# Tuning an antibody Fv against a bacterial RNA-binding protein

The starting design is an antibody Fv modelled against the strands and loops of an RNA-binding protein from a Betaproteobacteria bacterium. Structures and binding effects here are model predictions, and experiments might show otherwise.

Target: MKLWIGNIAPGTSDDEIKELLKKYSAQLECSTIEHVEGDGSRPAAMIEFSKGSTSALENLRLRLNGMYWKGRALVCSTMRF

Starting design: VH: QVQLVQSGAEVKKPGSSVKVSCKASGGTFSKSAVSWVRQAPGQGLEWMGWIILKFAFPNYAQKFQGRVIITADESSNTAYMELNSLKSEDTAVYYCAKRFADKEKGFSSYLSNVKDIWGQGTMVTVSS VL: DIVLTQTPLSLPVSLGDQASISCRSSQSLLYDGDNTDLHWYLQKPGQSPKLLIYKVSNRASGVPDRFSGSGSGTDFTLKISRVEAEDLGVYFCSQITPNFRWTFGAGTKLELK

In silico complex, binder last:
Amino acid sequence: MKLWIGNIAPGTSDDEIKELLKKYSAQLECSTIEHVEGDGSRPAAMIEFSKGSTSALENLRLRLNGMYWKGRALVCSTMRF
Amino acid sequence: QVQLVQSGAEVKKPGSSVKVSCKASGGTFSKSAVSWVRQAPGQGLEWMGWIILKFAFPNYAQKFQGRVIITADESSNTAYMELNSLKSEDTAVYYCAKRFADKEKGFSSYLSNVKDIWGQGTMVTVSS
Amino acid sequence: DIVLTQTPLSLPVSLGDQASISCRSSQSLLYDGDNTDLHWYLQKPGQSPKLLIYKVSNRASGVPDRFSGSGSGTDFTLKISRVEAEDLGVYFCSQITPNFRWTFGAGTKLELK
């Protein structure tokens, strides 16, 4: 299961992202965070979860999408195929 | 410097498929989005989709959903675009492209120098 | 996906003229007061597109100062203060969303009268 988080503030650490994920979901277990650089002004991250349900992932996406975090509104989507 | 080198021109029959490759040289793309863009003769640019090589996980433009397959081989720094059920209107030059910013030493870069890298293009001709 | 509408589609000029090209987005490209990923490309015959202006108003490396970009939200403009022969070609505006979905305007052909 994968979650895309875009429009992250530049210089955000993996630990800050993990803290955000823990705060808004107790059911999901993050296994990897992969950074997507683009032009550096709007970093994104692809988050992979080792445990959890599809409904827990969608609830997390709904909670984070549009949420102000570190001075920006996050853009979140699920990447399932 | 990083370059994108694409596979050579192809002539295809209607109903067949084409697979175009895009190899990065002089650097690595594993965490970068590589986009595919096409241009029919005398026409504008159409974005087809992107892939991040490390994830091998594509994202498609609505127009091409269901006909395009974008894949990647991280170990060879190569992205691929496959277009199925070809028609004459798919005759176009197919480009791969990547955007990145150079990070300057000693500063937190919110607005770095932005650069684009485009492949040389691959002409695909669909004719009977 | 976001639609970009360019006007005009053809712009005949004489050398030395000022030129102005408009790009209108189907929805705002302003993401909470941050930068706007509205870019301009120039494509000359037989070449791949080349980045001209990035993030509305920033000239790419090697782009002369006769090129300027402006706008915000949904309305953007590229201006050329004095057209030179090397400026002829097709201009595209483009945008990239925060999840990297990329779209282009239909293009504006800058050509001699």

Antibody residues are marked HC (heavy chain) or LC (light chain) and numbered sequentially along each chain; unmarked residues are the target's.

CDR-H2 and CDR-L3 cover a hydrophobic patch around Trp4, Val36 and Met46. CDR-H3 rests against a charged target loop, where Asp39 pairs with LC Lys55 and Arg42 with LC Asp37. Each trial modifies the reference, the best design so far.

## HC Phe55→Met / HC Ser109→Arg / HC Tyr110→Ile / LC Asn35→Tyr

Is predicted binding lower or higher after these substitutions? Much lower.

In the reference, HC Phe55 lies against Glu34, Val36 and Met46, HC Tyr110 meets Pro10, HC Ser109 grazes Gly40, and LC Asn35 makes a backbone hydrogen bond with Arg42. The variant has no reliable placement, so no single substitution can be blamed.

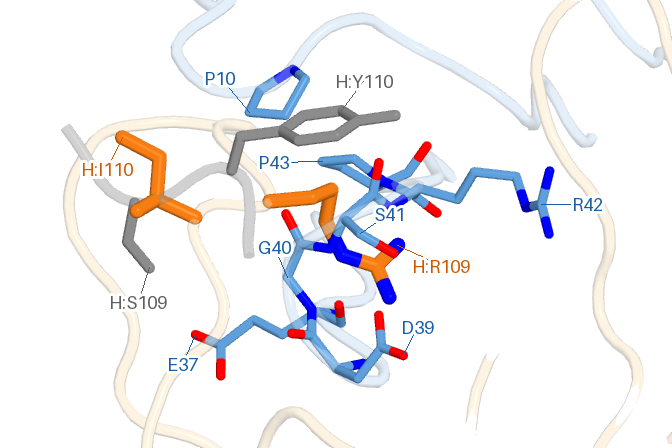
HC Ser109→Arg / HC Tyr110→Ile on the earlier pose near Pro10, Gly40 and Arg42, with old side chains gray, new ones orange and target residues blue. Dashes in these pictures mark polar contacts in a single prediction; the text goes by what most predictions agree on, which may be fewer bonds.

## HC Phe55→Leu / HC Phe100→His / LC Asn35→Glu / LC Asp37→Leu

Does this version have better modelled binding than the reference? No, it declines.

Leucine at LC 37 cannot keep the salt bridge to Arg42, a possible cost. However, a ring also leaves the hydrophobic patch, HC Phe100 changes beside Asp39, and the new pose is too uncertain to separate the effects.

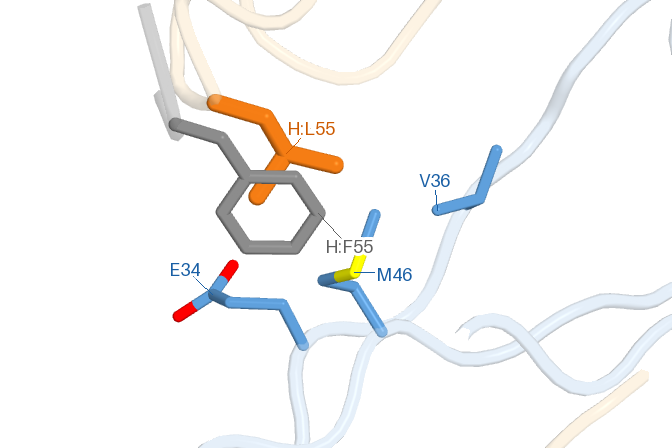
HC Phe55→Leu beside Glu34, Val36 and Met46.

## HC Ile52→Asn / HC Ser109→Asp / LC Asp37→Glu

Do these substitutions improve predicted binding? No, they make it worse.

HC Ile52 sits against Trp4 and Val36, where a polar amide may be unwelcome, and the new acids could end up near Asp39. Without a dependable pose, both ideas remain conjecture.

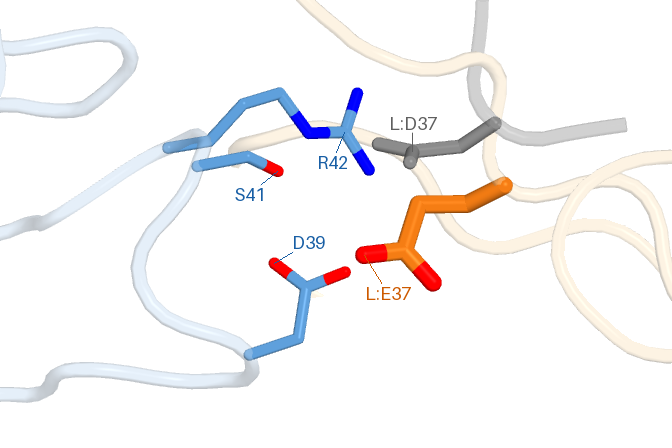
LC Asp37→Glu beside Asp39, Ser41 and Arg42.

## LC Pro98→Ile

Is this variant predicted to bind more tightly or more loosely than the reference? More loosely.

The proline contacts Arg42 and Val75, and the variant finds no convincing placement. Isoleucine is also hydrophobic, so proline's compact shape or its restraint of CDR-L3 probably matters.

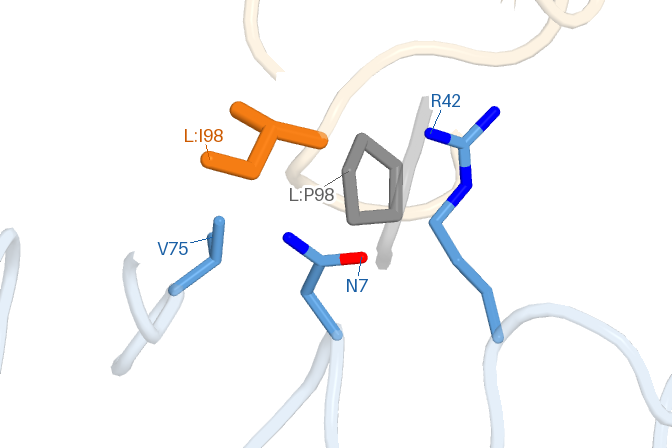
LC Pro98→Ile on the earlier pose, beside Asn7, Arg42 and Val75.

## HC Phe55→Tyr / HC Tyr110→Phe / LC Asp32→Ile

Are these substitutions expected to increase affinity? No, a decrease is expected.

One hydroxyl is added at the hydrophobic patch, another is removed near Pro10, and an acid that brushes Arg72 disappears. The pose is unresolved, leaving the cause open.

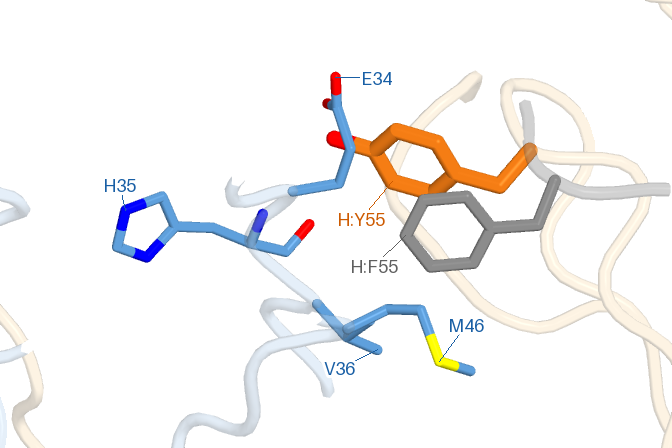
HC Phe55→Tyr on the earlier pose, beside Glu34, Val36 and Met46.

## LC Asp32→Ser

Is computed binding lower or higher after this substitution? Essentially the same.

Where aspartate only brushes Arg72, serine settles against it and hydrogen-bonds to Asn7 and the Ala73 backbone. Meanwhile, LC Tyr31 and LC Asn35 lose their hold on Arg42, perhaps cancelling the gain. The reference keeps aspartate.

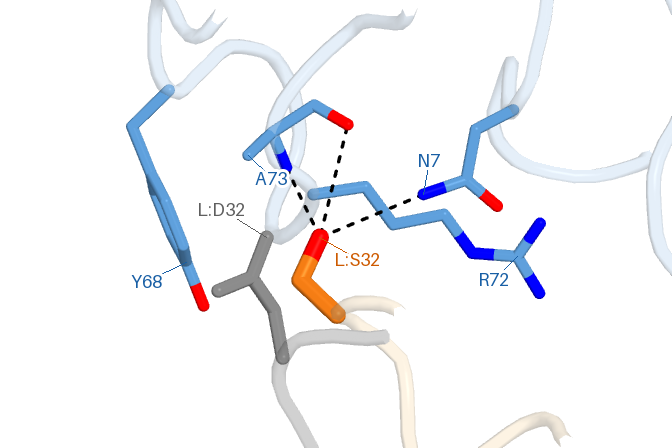
LC Asp32→Ser beside Asn7, Arg72 and Ala73.

## HC Lys54→Leu / HC Tyr110→Phe / LC Tyr31→Asn / LC Lys55→Tyr

Compared with the reference, does predicted binding improve? No, it falls.

The charges facing Glu34 and Asp39 both vanish, along with the ring against Arg42. Losing complementary charge could hurt, but the variant cannot be placed well enough to tell.

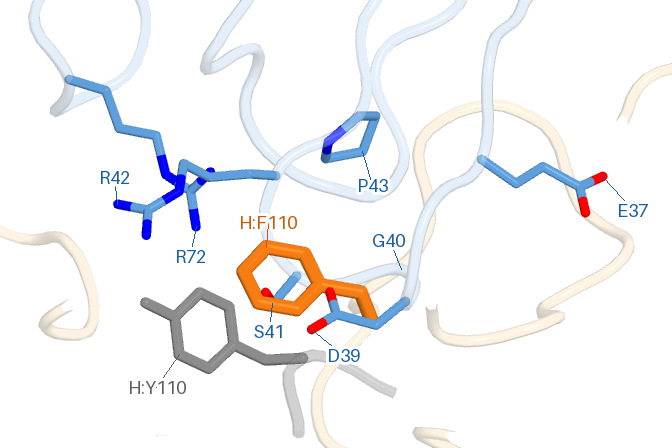
HC Tyr110→Phe on the earlier pose, near Asp39, Gly40 and Arg42.

## HC Phe55→Ser / HC Phe100→Tyr / HC Tyr110→Gln / LC Ile96→Ala

Does this combination improve modelled binding? No, it is roughly neutral and is set aside.

HC Ser55 trades hydrophobic packing for a hydrogen bond to Glu34, while the other new side chains make only glancing contact. Rings at HC 55 and HC 110 thus appear dispensable in this combination.

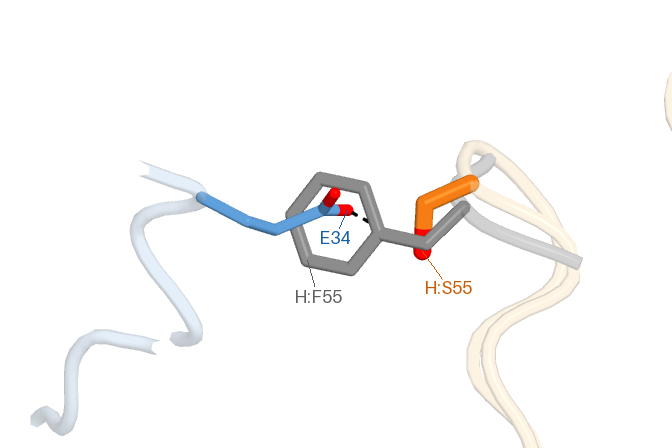
HC Phe55→Ser beside Glu34, with the old binder laid onto the new pose.

## LC Lys55→His

Is this variant predicted to bind more tightly or more loosely? About as well, so lysine stays.

Histidine gives up the salt bridge but hydrogen-bonds to Asp39 and Ser41. It also removes a positive charge near Arg42, which may compensate.

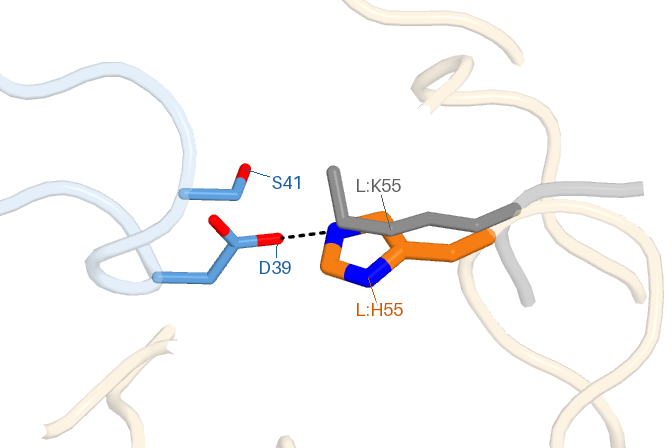
LC Lys55→His beside Asp39 and Ser41.

## HC Phe57→Leu

Is leucine expected to increase affinity? No change is expected, and phenylalanine stays.

Leucine keeps the contact with Phe81 and adds Met79. At this hydrophobic edge, an aliphatic side chain seems to serve as well as a ring.

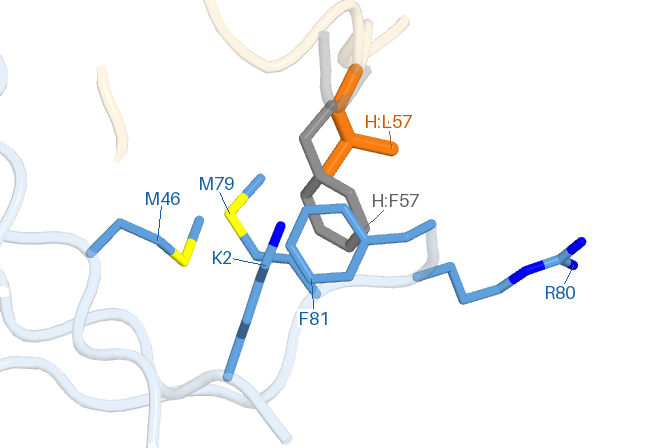
HC Phe57→Leu near Met79 and Phe81.

## HC Ile52→Gly

Is predicted binding lower or higher with glycine? Neither, and isoleucine is retained.

Packing against Trp4 and Val36 disappears, but HC Lys31 and HC Lys54 gain backbone hydrogen bonds with Glu37 and Glu34, respectively. A closer approach by the loops may offset the loss.

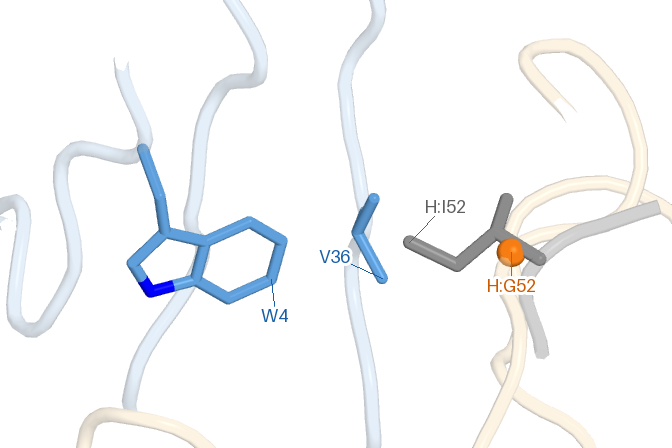
HC Ile52→Gly beside Trp4 and Val36.

## LC Tyr31→Asp

Does this version improve on the reference's computed binding? Yes, and it becomes the reference.

The tyrosine leans on Arg42, whereas aspartate hardly reaches it. The new hydrogen bonds form elsewhere, from HC Lys31 and HC Ser32 to Glu37 and from the HC Phe55 backbone to Lys2. Less bulk and a charge complementary to Arg42 may let the Fv settle better.

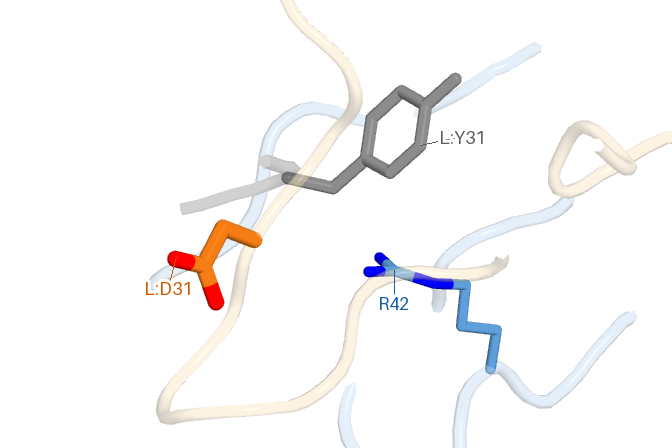
LC Tyr31→Asp beside Arg42, with the old binder laid onto the new pose.

## LC Asp32→Glu / LC Ile96→Thr / LC Thr97→Asp

Do these substitutions improve predicted binding? Yes, and all are carried forward.

LC Glu32 stays against Arg72 but loses the salt bridge to Arg42 that aspartate makes in the reference. LC Asp97 skims Arg42, and LC Thr96 makes no lasting contact. LC Asn99 gains a hydrogen bond to Trp4, while those to Glu37 lapse. Extra negative charge near the arginines may help, though the contacts do not clearly explain the gain.

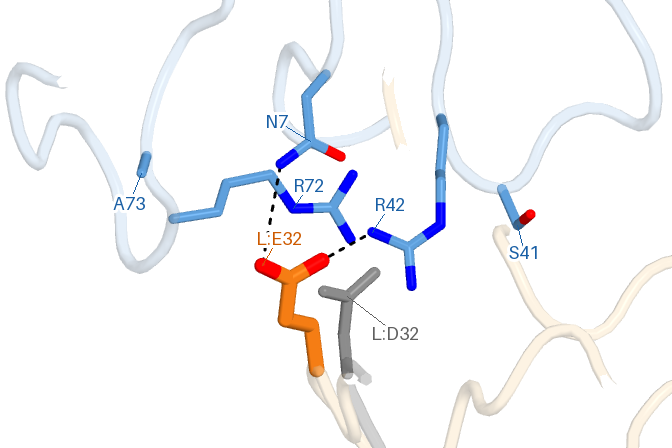
LC Asp32→Glu near Asn7, Arg42 and Arg72.

## LC Asp37→Tyr

Is this variant modelled to bind more tightly or more loosely? More loosely.

Tyrosine rests on Ser41 and Arg42, but the salt bridge to Arg42 goes, and LC Lys55 loses Asp39 and Ser41. In this setting, packing apparently fails to repay those polar contacts.

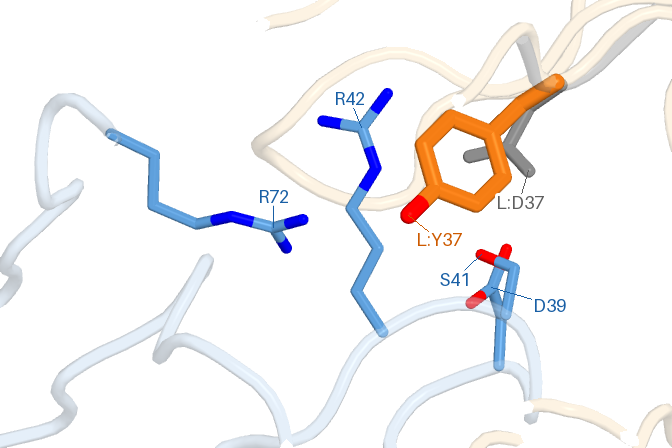
LC Asp37→Tyr beside Asp39, Ser41 and Arg42.

## HC Val114→Leu

Is leucine expected to increase affinity? No, a decrease is expected.

Both side chains lie against Asp39, so the contacts offer no explanation. The smaller valine may simply fit CDR-H3 better.

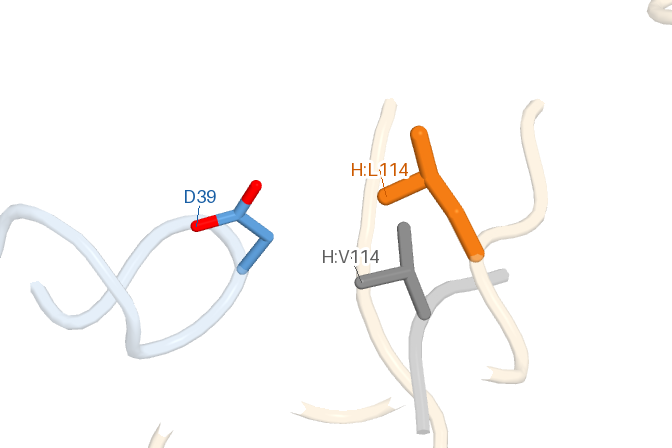
HC Val114→Leu beside Asp39.

## HC Ala101→Val / LC Gly33→Asp / LC Asp37→Tyr / LC Asn99→Ser

Is predicted binding lower or higher after these substitutions? Higher, and all are kept.

LC Asp33 forms a salt bridge with Arg72, which glycine cannot do. HC Val101 meets Gly40 instead of Asp39, and LC Ser99 packs against Trp4 in place of a hydrogen bond. LC Tyr37 again covers Ser41 and Arg42 at the expense of the LC Lys55 contacts, but now also hydrogen-bonds to Ser41. Since it hurts alone, its companions presumably outweigh its cost or help it fit.

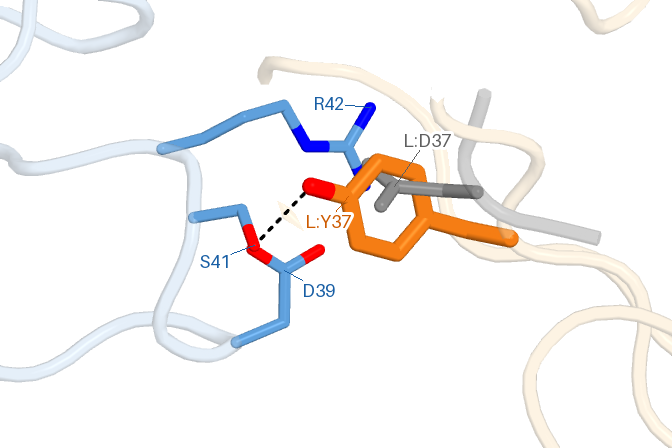
LC Asp37→Tyr, within the combined variant, beside Asp39, Ser41 and Arg42.

## What the target wants

This last variant is the best overall, predicted to bind far better than the start, with moderate confidence in its interface.

Final design: VH: QVQLVQSGAEVKKPGSSVKVSCKASGGTFSKSAVSWVRQAPGQGLEWMGWIILKFAFPNYAQKFQGRVIITADESSNTAYMELNSLKSEDTAVYYCAKRFVDKEKGFSSYLSNVKDIWGQGTMVTVSS VL: DIVLTQTPLSLPVSLGDQASISCRSSQSLLDEDDNTYLHWYLQKPGQSPKLLIYKVSNRASGVPDRFSGSGSGTDFTLKISRVEAEDLGVYFCSQTDPSFRWTFGAGTKLELK

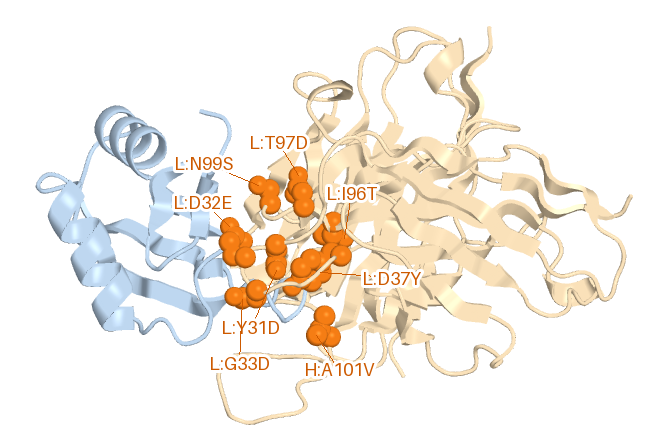
The final complex, with the target pale blue, the binder pale orange and side chains changed from the start as orange spheres.

The predictions favor hydrophobic cover over Trp4 and its neighbours, supplied by HC Trp50, HC Phe57 and LC Phe100, with some latitude at HC 52, 55 and 57. They also favor acidic light-chain loops facing Arg42 and Arg72: aspartate at LC 31 helps alone, while the acids at LC 32, 33 and 97 arrive only in groups. In the final model, the LC 96 and 97 backbones hold Arg42, LC Tyr37 engages Ser41, and HC Lys54 pairs with Glu34.

Proline at LC 98 and valine at HC 114 are worth keeping, since bulkier hydrophobic replacements lower predicted binding. Tyrosine at LC 37 is best avoided as a lone substitution, and new hydrogen bonds should be weighed against the contacts they displace.